# Sequence changes in a minibinder against archease

The target was archease from Archaea.

Target sequence: MKSRPGRYEYLPHTADAKFVAHGKDLETMFANAAEAMVAIITDPAKVKPKREFPIEKHGRDLERLLSDFLGELLFLLDTEHFLPGKVRTISVKEEGDGTFSLTATVAGDAVQGYDVSCNVKAVTYNDMYVKKTKAGWECCVVVDL

Starting binder sequence: MIRRIIRRIILRILRIIIRILKAIVKFIEENGGESEEGHQLYQEAHRRARFFGRLEREVLQQQ

This is the structural model for those sequences.
């Protein structure tokens, strides 16, 4: 697909976004990943903490758990019209069967009146990882826009 | 006037659909979300609920 000068041009644009998040523990890394994704949508520092929503998730592995956690933020935005601003509490634990569970509380506000500059369509598994590092934990996430 | 009535009916229908889809998502999470088939169903219901939620928001913004 090529531009024809004088007739039309194809402009570059991004159909996805990719970020890496870090934390000293899983909980911090998950919260930082949530902030990174919310920062694509809006300025998280401007979101007033007027409401809270609880989140509970189970996952077969840490990547599925992270994907479902981030996906829940998008779910709340779209189905509750709730703009997430900050993870207030979060706990991630390994169950006796090697699966993982997450509980969290997320603070934010009704989306009306906020500048929502970008839509995140989906959290993908493309290039996703969760790994332990010398400093703690790291993940990589690609979201569709 | 008729536009306002139709808009209210559309919003009510959207809210019912979203509520049903939320219940389906919760049911799958509680009863089978760990299997590959259950996870696929979860993701589909989740995606559908989000779609209608965004549509509801668009309709609300037309005021």
């Amino acid at each position: 697909m090529k531009s024809r000068p004088g007739r039309y041009e194809y402009l570059p644009h991004t159909a996805d976004a990719k970020f890496v998040a870090h934390g000293k523990d899983l909980e911090t890394m998950f919260a930082n990943a949530a902030e990174a994704m919310v920062a694509i949508i809006t300025d998280p520092a401007k979101v007033k903490p007027k409401r809270e929503f609880p989140i509970e998730k189970h996952g077969r592995d840490l990547e599925r758990l992270l994907s479902d956690f981030l996906g829940e933020l998008l779910f709340l935005l779209d189905t509750e019209h709730f703009l997430p601003g900050k993870v207030r509490t979060i706990s991630v634990k390994e169950e006796g069967d090697g699966t993982f569970s997450l509980t969290a509380t997320v603070a934010g506000d009704a989306v009306q009146g906020y500048d929502v500059s970008c839509n995140v369509k989906a959290v993908t598994y493309n290039d996703m990882y969760v790994k332990k590092t010398k400093a703690g934990w790291e993940c990589c996430v690609v979201v569709d826009l | 006037m008729i536009r306002r009535i139709i808009r209210r009916i559309i919003l009510r229908i959207l809210r019912i659909i979203i509520r049903i889809l939320k219940a389906i998502v919760k049911f799958i999470e509680e009863n089978g979300g760990e299997s590959e088939e259950g996870h696929q169903l979860y993701q589909e219901a989740h995606r559908r609920a989000r779609f209608f939620g965004r549509l509801e928001r668009e309709v609300l913004q037309q005021q």

All structures and effects on binding described here were computed, so they are plausible estimates rather than measurements.

## Glutamine for Gly53, lysine for Arg57

The first variant put glutamine in place of Gly53 and lysine in place of Arg57, and it ranked far lower than the starting design. On the binder's second helix, Gly53 had lain just against target Asp78, Thr79 and His81, while Arg57 had formed a salt bridge with target Asp78 and a hydrogen bond to the Leu77 backbone. The variant could not be placed reliably. Glutamine may have lacked room, though the two changes were not separated. The starting design remained the parent sequence.

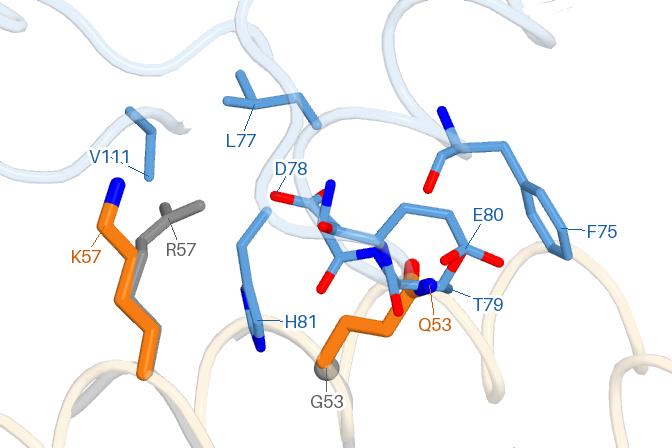
Lysine for Arg57 and glutamine for Gly53, laid onto the earlier pose, with old side chains gray, new ones orange, and target residues including Asp78, Thr79 and His81 blue. In every panel, a dashed line is a polar contact in that particular model; some don't hold up in repeat predictions, and the text doesn't count them.

## Methionine for Gln43, phenylalanine for Leu60

Methionine in place of Gln43, with phenylalanine in place of Leu60, was predicted to be harmless but no help. The original second-helix residues had only grazed target Tyr125 and His81, respectively, and neither replacement found a lasting partner. A backbone hydrogen bond from binder Glu34 to target Arg60 disappeared at no evident cost. Neither change was kept.

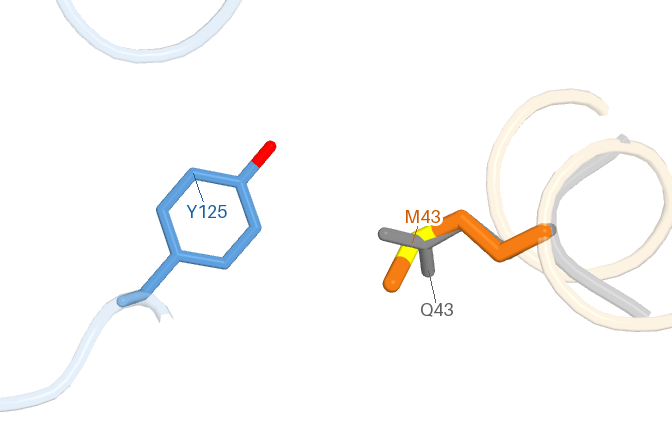
Methionine in place of binder Gln43, shown with target Tyr125.

## Glutamate for Tyr42, glutamine for Glu56

With glutamate in place of Tyr42 and glutamine in place of Glu56, the modelled interaction got weaker. On the second helix, Gln56 preserved the hydrogen bond to target His81, but the shorter Glu42 lost tyrosine's bond to target Lys57. Binder Val25 also stopped resting against target Phe75. These losses suggested position 42 as the likelier cause, without proving it, and the parent sequence stayed.

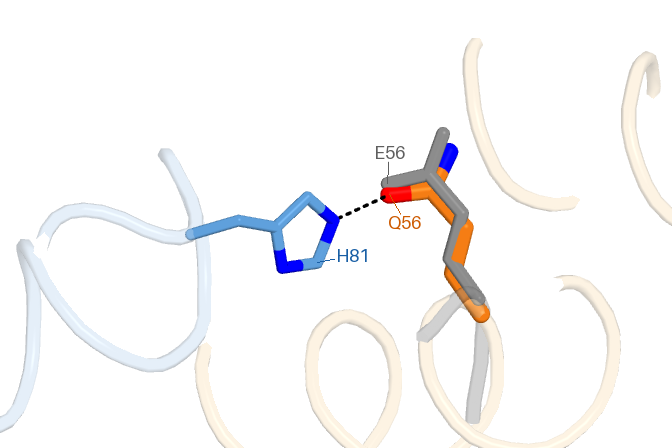
Glutamine in place of binder Glu56, shown with target His81.

## Leucine for Glu29, histidine for Arg50

Leucine in place of Glu29 and histidine in place of Arg50 were predicted to impair binding severely. First-helix Glu29 had paired with target Lys57. Second-helix Arg50 had lain against target Leu74, Phe75 and Asp78, forming a salt bridge with Asp78 and hydrogen bonds to the Val120 and Lys121 backbones. Histidine, shorter and mostly neutral, probably could not span these partners. No dependable binding arrangement emerged, and the variant was dropped.

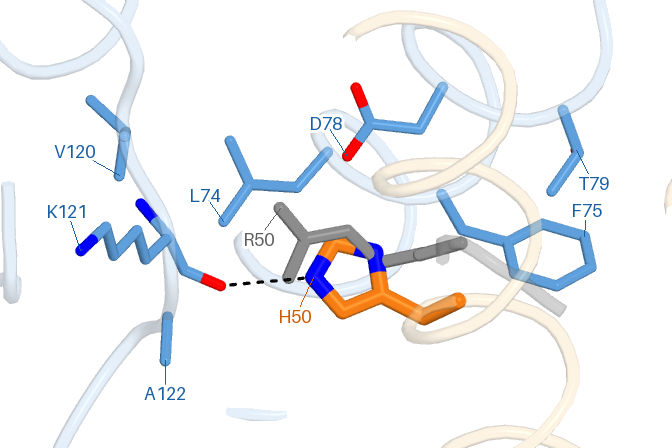
Histidine in place of binder Arg50, with target residues including Phe75, Asp78, Val120 and Lys121.

## Tryptophan for Arg50, serine for Glu56

A variant with tryptophan in place of Arg50 and serine in place of Glu56 ranked far lower and was discarded. Its position on the target was uncertain. Tryptophan offers bulk but lacks the charged, branched tip that had tied arginine to target Asp78 and the nearby backbone, a plausible reason for the decline. Serine may also have been too short to reach target His81.

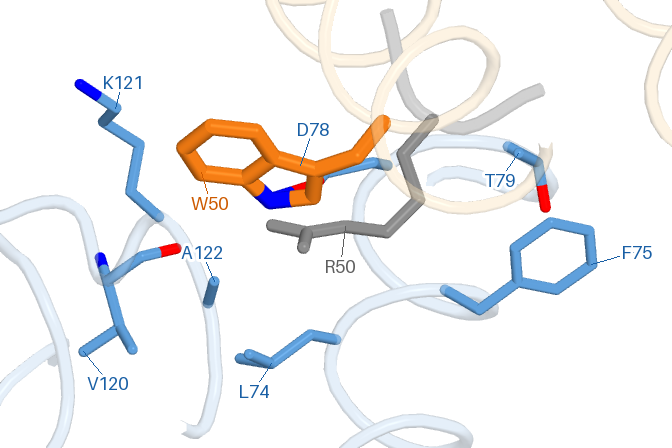
Tryptophan in place of binder Arg50, with target residues including Leu74, Phe75 and Asp78.

## Serine for Ala49, lysine for Arg57

Serine in place of Ala49, together with lysine in place of Arg57, was predicted to be very harmful. Ala49, on the second helix, had rested against target Phe75, where a hydroxyl might be less welcome than a plain methyl group. Lysine kept the charge at position 57 but altered its geometry. Without a trustworthy model of the complex, the cause stayed unresolved, and neither change was adopted.

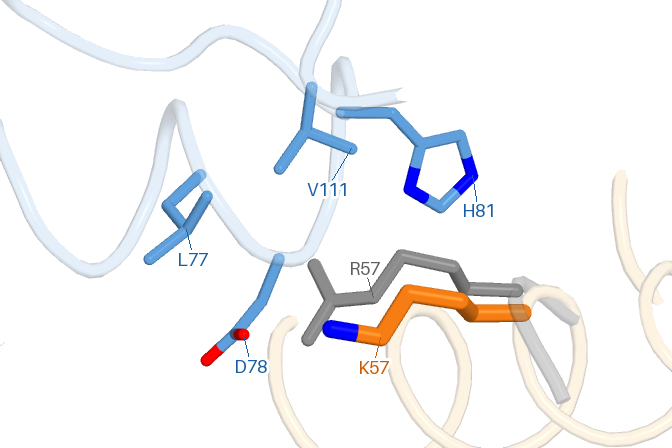
Lysine in place of binder Arg57, with target Leu77, Asp78, His81 and Val111.

## Aspartate for His39, histidine for Gly53

The modelled interaction got much weaker with aspartate in place of His39 and histidine in place of Gly53. His39, early in the second helix, had leaned on target Arg64 and hydrogen-bonded to Tyr125. The variant had no reliable placement and was set aside. Aspartate may have been repelled by nearby target Asp68, or a ring at position 53 may have crowded the target around Thr79.

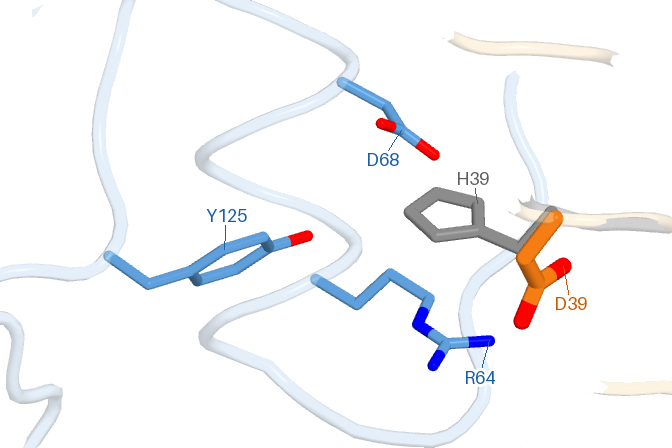
Aspartate in place of binder His39, laid onto the earlier pose, with target Arg64, Asp68 and Tyr125.

## Leucine for Ala49, methionine for Glu56

Putting leucine in place of Ala49 and methionine in place of Glu56 sent the design far lower in the ranking. The old contacts had been with target Phe75 and His81, respectively; new ones could not be assigned with confidence. Both replacements of Ala49 had accompanied steep declines, suggesting a space suited to a small nonpolar group, although neither was tested alone. The parent sequence was retained.

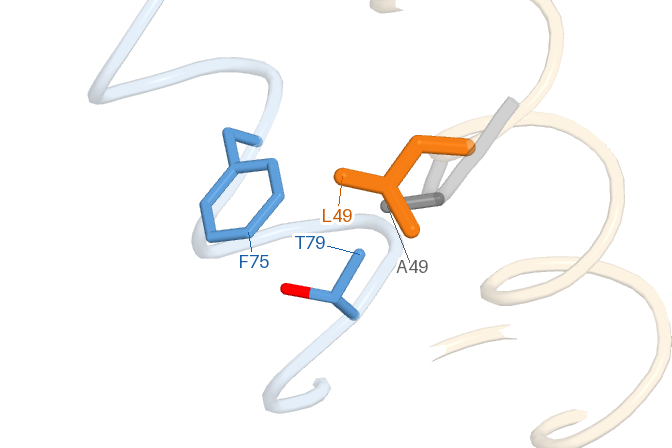
Leucine in place of binder Ala49, with target Phe75 and Thr79.

## Isoleucine for Val25, methionine for His46

Isoleucine in place of Val25 and methionine in place of His46 were predicted to improve binding. These positions, on the first and second helices, met target Phe75 both before and after. Met46 gave up histidine's packing and backbone hydrogen bond at target Gly71, and binder Lys22 lost its contacts with target Thr79. A more hydrophobic surface around the Phe75 ring may have outweighed those losses, though neither change could be credited alone. This variant became the parent sequence.

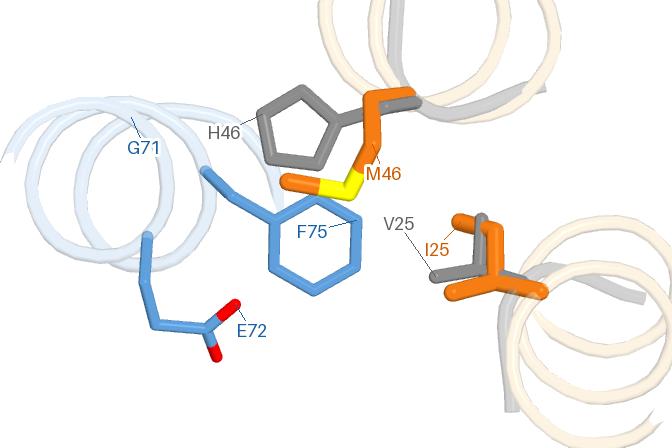
Methionine for binder His46 and isoleucine for Val25, with target Gly71, Glu72 and Phe75.

## Methionine for Glu34, valine for Glu36

With methionine in place of Glu34 and valine in place of Glu36, the ranking hardly moved. In the parent sequence both glutamates only skimmed the target. Met34, in the loop between the helices, lay along target His58, Gly59 and Arg60 and made a backbone hydrogen bond to Arg64, while Val36 brushed target Arg60. The added contacts brought no clear predicted benefit, and the changes were not kept.

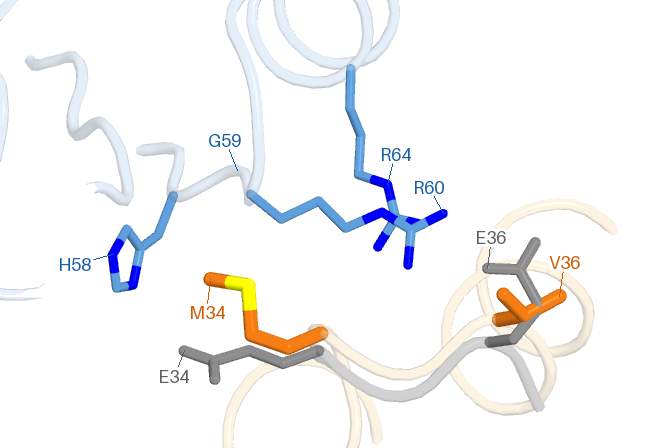
Methionine for binder Glu34 and valine for Glu36, with target His58, Gly59, Arg60 and Arg64.

## Tryptophan for Glu29, methionine for Glu56

Tryptophan in place of Glu29, paired with methionine in place of Glu56, left the modelled interaction about as strong as before. Trp29 traded the salt bridge to target Lys57 for packing against Lys57 and His58. Met56 still touched target His81 but lost the hydrogen bond. New hydrogen bonds joined binder His39 to target Asp68 and the binder's Gly53 backbone to target His81. Gains and losses apparently balanced, and the parent sequence stood.

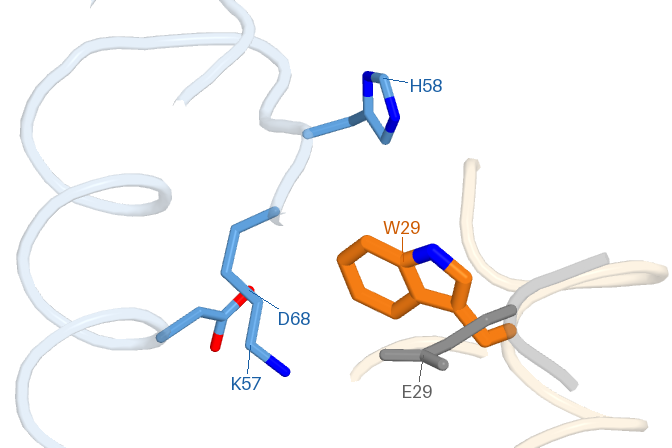
Tryptophan in place of binder Glu29, with target Lys57, His58 and Asp68.

## Asparagine for His39, alanine for Arg50

Asparagine in place of His39 and alanine in place of Arg50 were predicted to impair binding greatly. Asn39 maintained the contacts with target Arg64 and Tyr125, whereas Ala50 merely touched target Asp78, losing the salt bridge, backbone bonds and remaining packing. New contacts from binder Lys22, Gln43 and Arg47 to target Thr79, Asp68 and Ala122, respectively, did not compensate. The missing arginine seemed the main cause, and the variant was rejected.

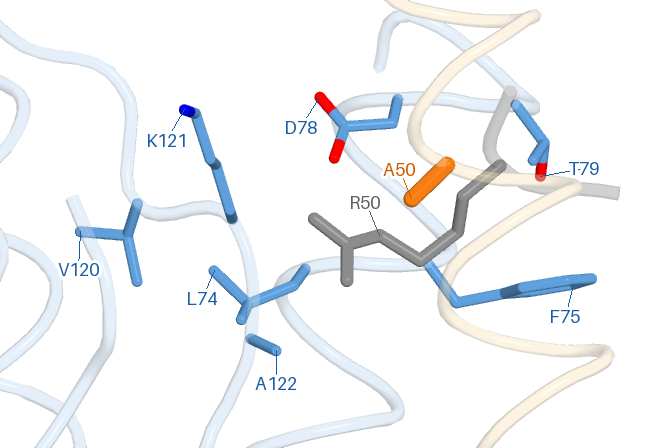
Alanine in place of binder Arg50, with target residues including Asp78, Val120 and Lys121.

## Tyrosine for His39, leucine for Arg57

The variant with tyrosine in place of His39 and leucine in place of Arg57 ranked higher. Tyr39 kept the contacts with target Arg64 and Tyr125 and added packing and a hydrogen bond at Asp68, plausibly through its longer reach. In the parent sequence, Arg57 had only rested on target His81, its earlier salt bridge already gone; nonpolar Leu57 met both His81 and Val111 of the target. Either change could have helped, and both entered the parent sequence.

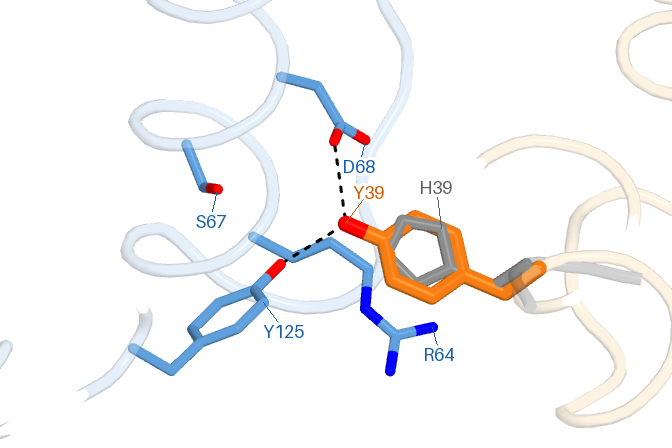
Tyrosine in place of binder His39, with target Arg64, Ser67, Asp68 and Tyr125.

## Phenylalanine for Gly32, glutamate for Gln61

Predicted binding was essentially unchanged by phenylalanine in place of Gly32 and glutamate in place of Gln61. Loop position 32 had no persistent partner with either residue. Near the end of the second helix, Glu61 just reached target Gln112, where the original glutamine had made no lasting contact. Both sites appeared peripheral, and the changes were left behind.

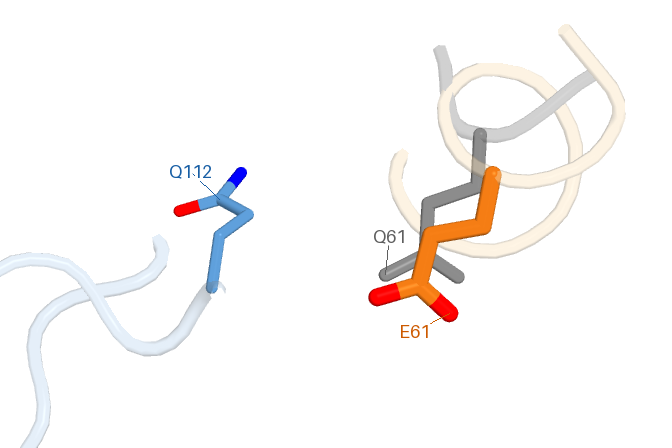
Glutamate in place of binder Gln61, shown with target Gln112.

## Isoleucine for Met46, threonine for Gly53

Isoleucine in place of Met46 and threonine in place of Gly53 made the modelled interaction much weaker. No credible complex was obtained, so the parent sequence stayed. Both replacements branch close to the backbone, which helices tend to disfavor. Isoleucine may also have fitted target Phe75 less well than flexible methionine, while threonine may have obstructed the close approach to target Asp78, Thr79 and His81.

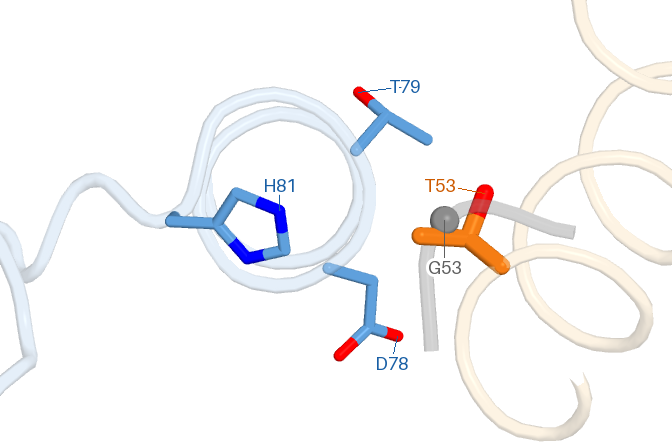
Threonine in place of binder Gly53, with target Asp78, Thr79 and His81.

## Histidine for Met1, aspartate for Arg47

Histidine in place of Met1 and aspartate in place of Arg47 were predicted to be harmless, without any gain. Neither the chain's first residue nor this second-helix position engaged the target consistently before or after, probably explaining why even a charge reversal was tolerated. The variant was not carried forward.

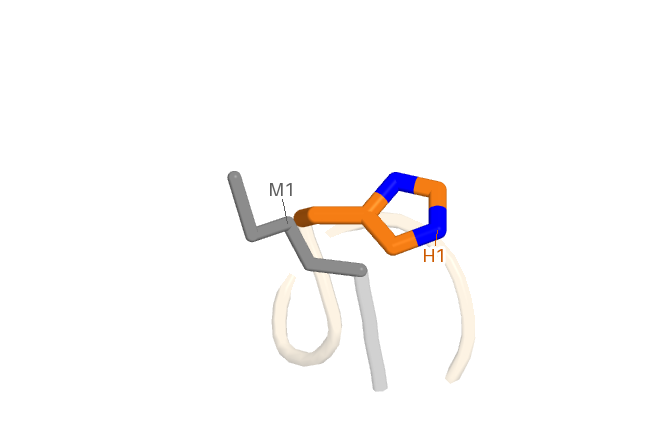
Histidine in place of binder Met1, with no target residue near enough to draw.

## Glutamate for Ile6, leucine for Ala45

A variant carrying glutamate in place of Ile6 and leucine in place of Ala45 ranked about level with the parent sequence, which was kept. The added charge on the first helix and added bulk on the second fell at positions where neither old nor new residues held on to the target.

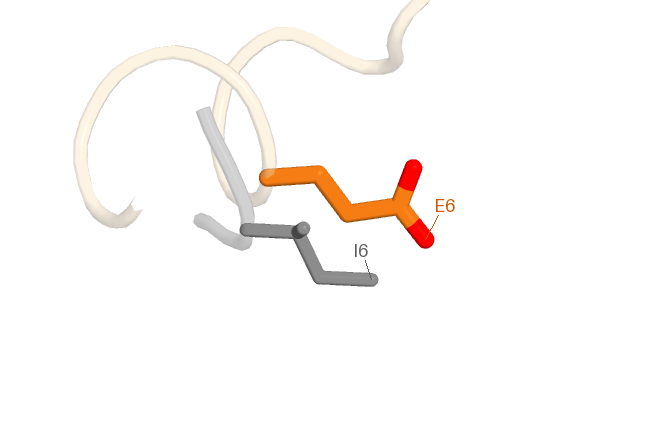
Glutamate in place of binder Ile6, with no target residue within drawing range.

## Arginine for Ile5 and Ala23

Arginine in place of both Ile5 and Ala23 made little difference to predicted binding. These first-helix positions had lacked stable target contacts, and the long, positive side chains gained none. Neither change was retained.

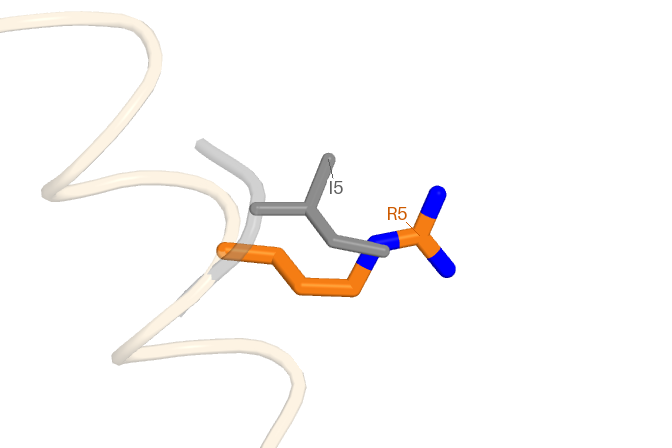
Arginine in place of binder Ile5, with no target residue close enough to show.

## The final design

The best design ranked far higher than the start. It carried isoleucine in place of Val25, tyrosine in place of His39, methionine in place of His46 and leucine in place of Arg57.

Final binder sequence: MIRRIIRRIILRILRIIIRILKAIIKFIEENGGESEEGYQLYQEAMRRARFFGRLELEVLQQQ

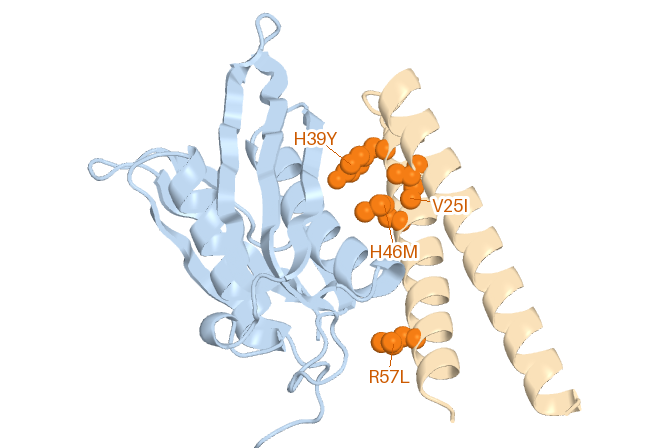
The whole final complex, with the target pale blue, the binder pale orange and side chains that differ from the start as orange spheres.

## What this target wanted from a binder

The predictions favored a largely nonpolar surround for target Phe75, supplied by binder Ile25, Met46 and Ala49 alongside the long side chains of Lys22 and Arg50. Arginine appeared especially important at position 50, where it joined binder Arg54 in pairing with target Asp78 and also bonded to the target backbone. Toward the ends of the second helix, the favored combination was a hydrogen-bonding aromatic, Tyr39, against target Arg64, Asp68 and Tyr125, and a hydrophobic Leu57 against target His81 and Val111.

Polar contacts ringed this core. Binder Tyr42 and Glu29 met target Lys57, binder Lys22 paired with target Glu80, binder Glu36 with target Arg60 and Arg64, and binder Glu56 bonded to target His81. Those binder glutamates could be replaced without a clear predicted loss, whereas Tyr42 looked worth keeping.

The predictions argued against replacing Arg50, enlarging Gly53, or making Ala49 bulkier or polar. Every such variant ranked far lower, although each also carried a second change. Changes away from the interface offered no predicted advantage.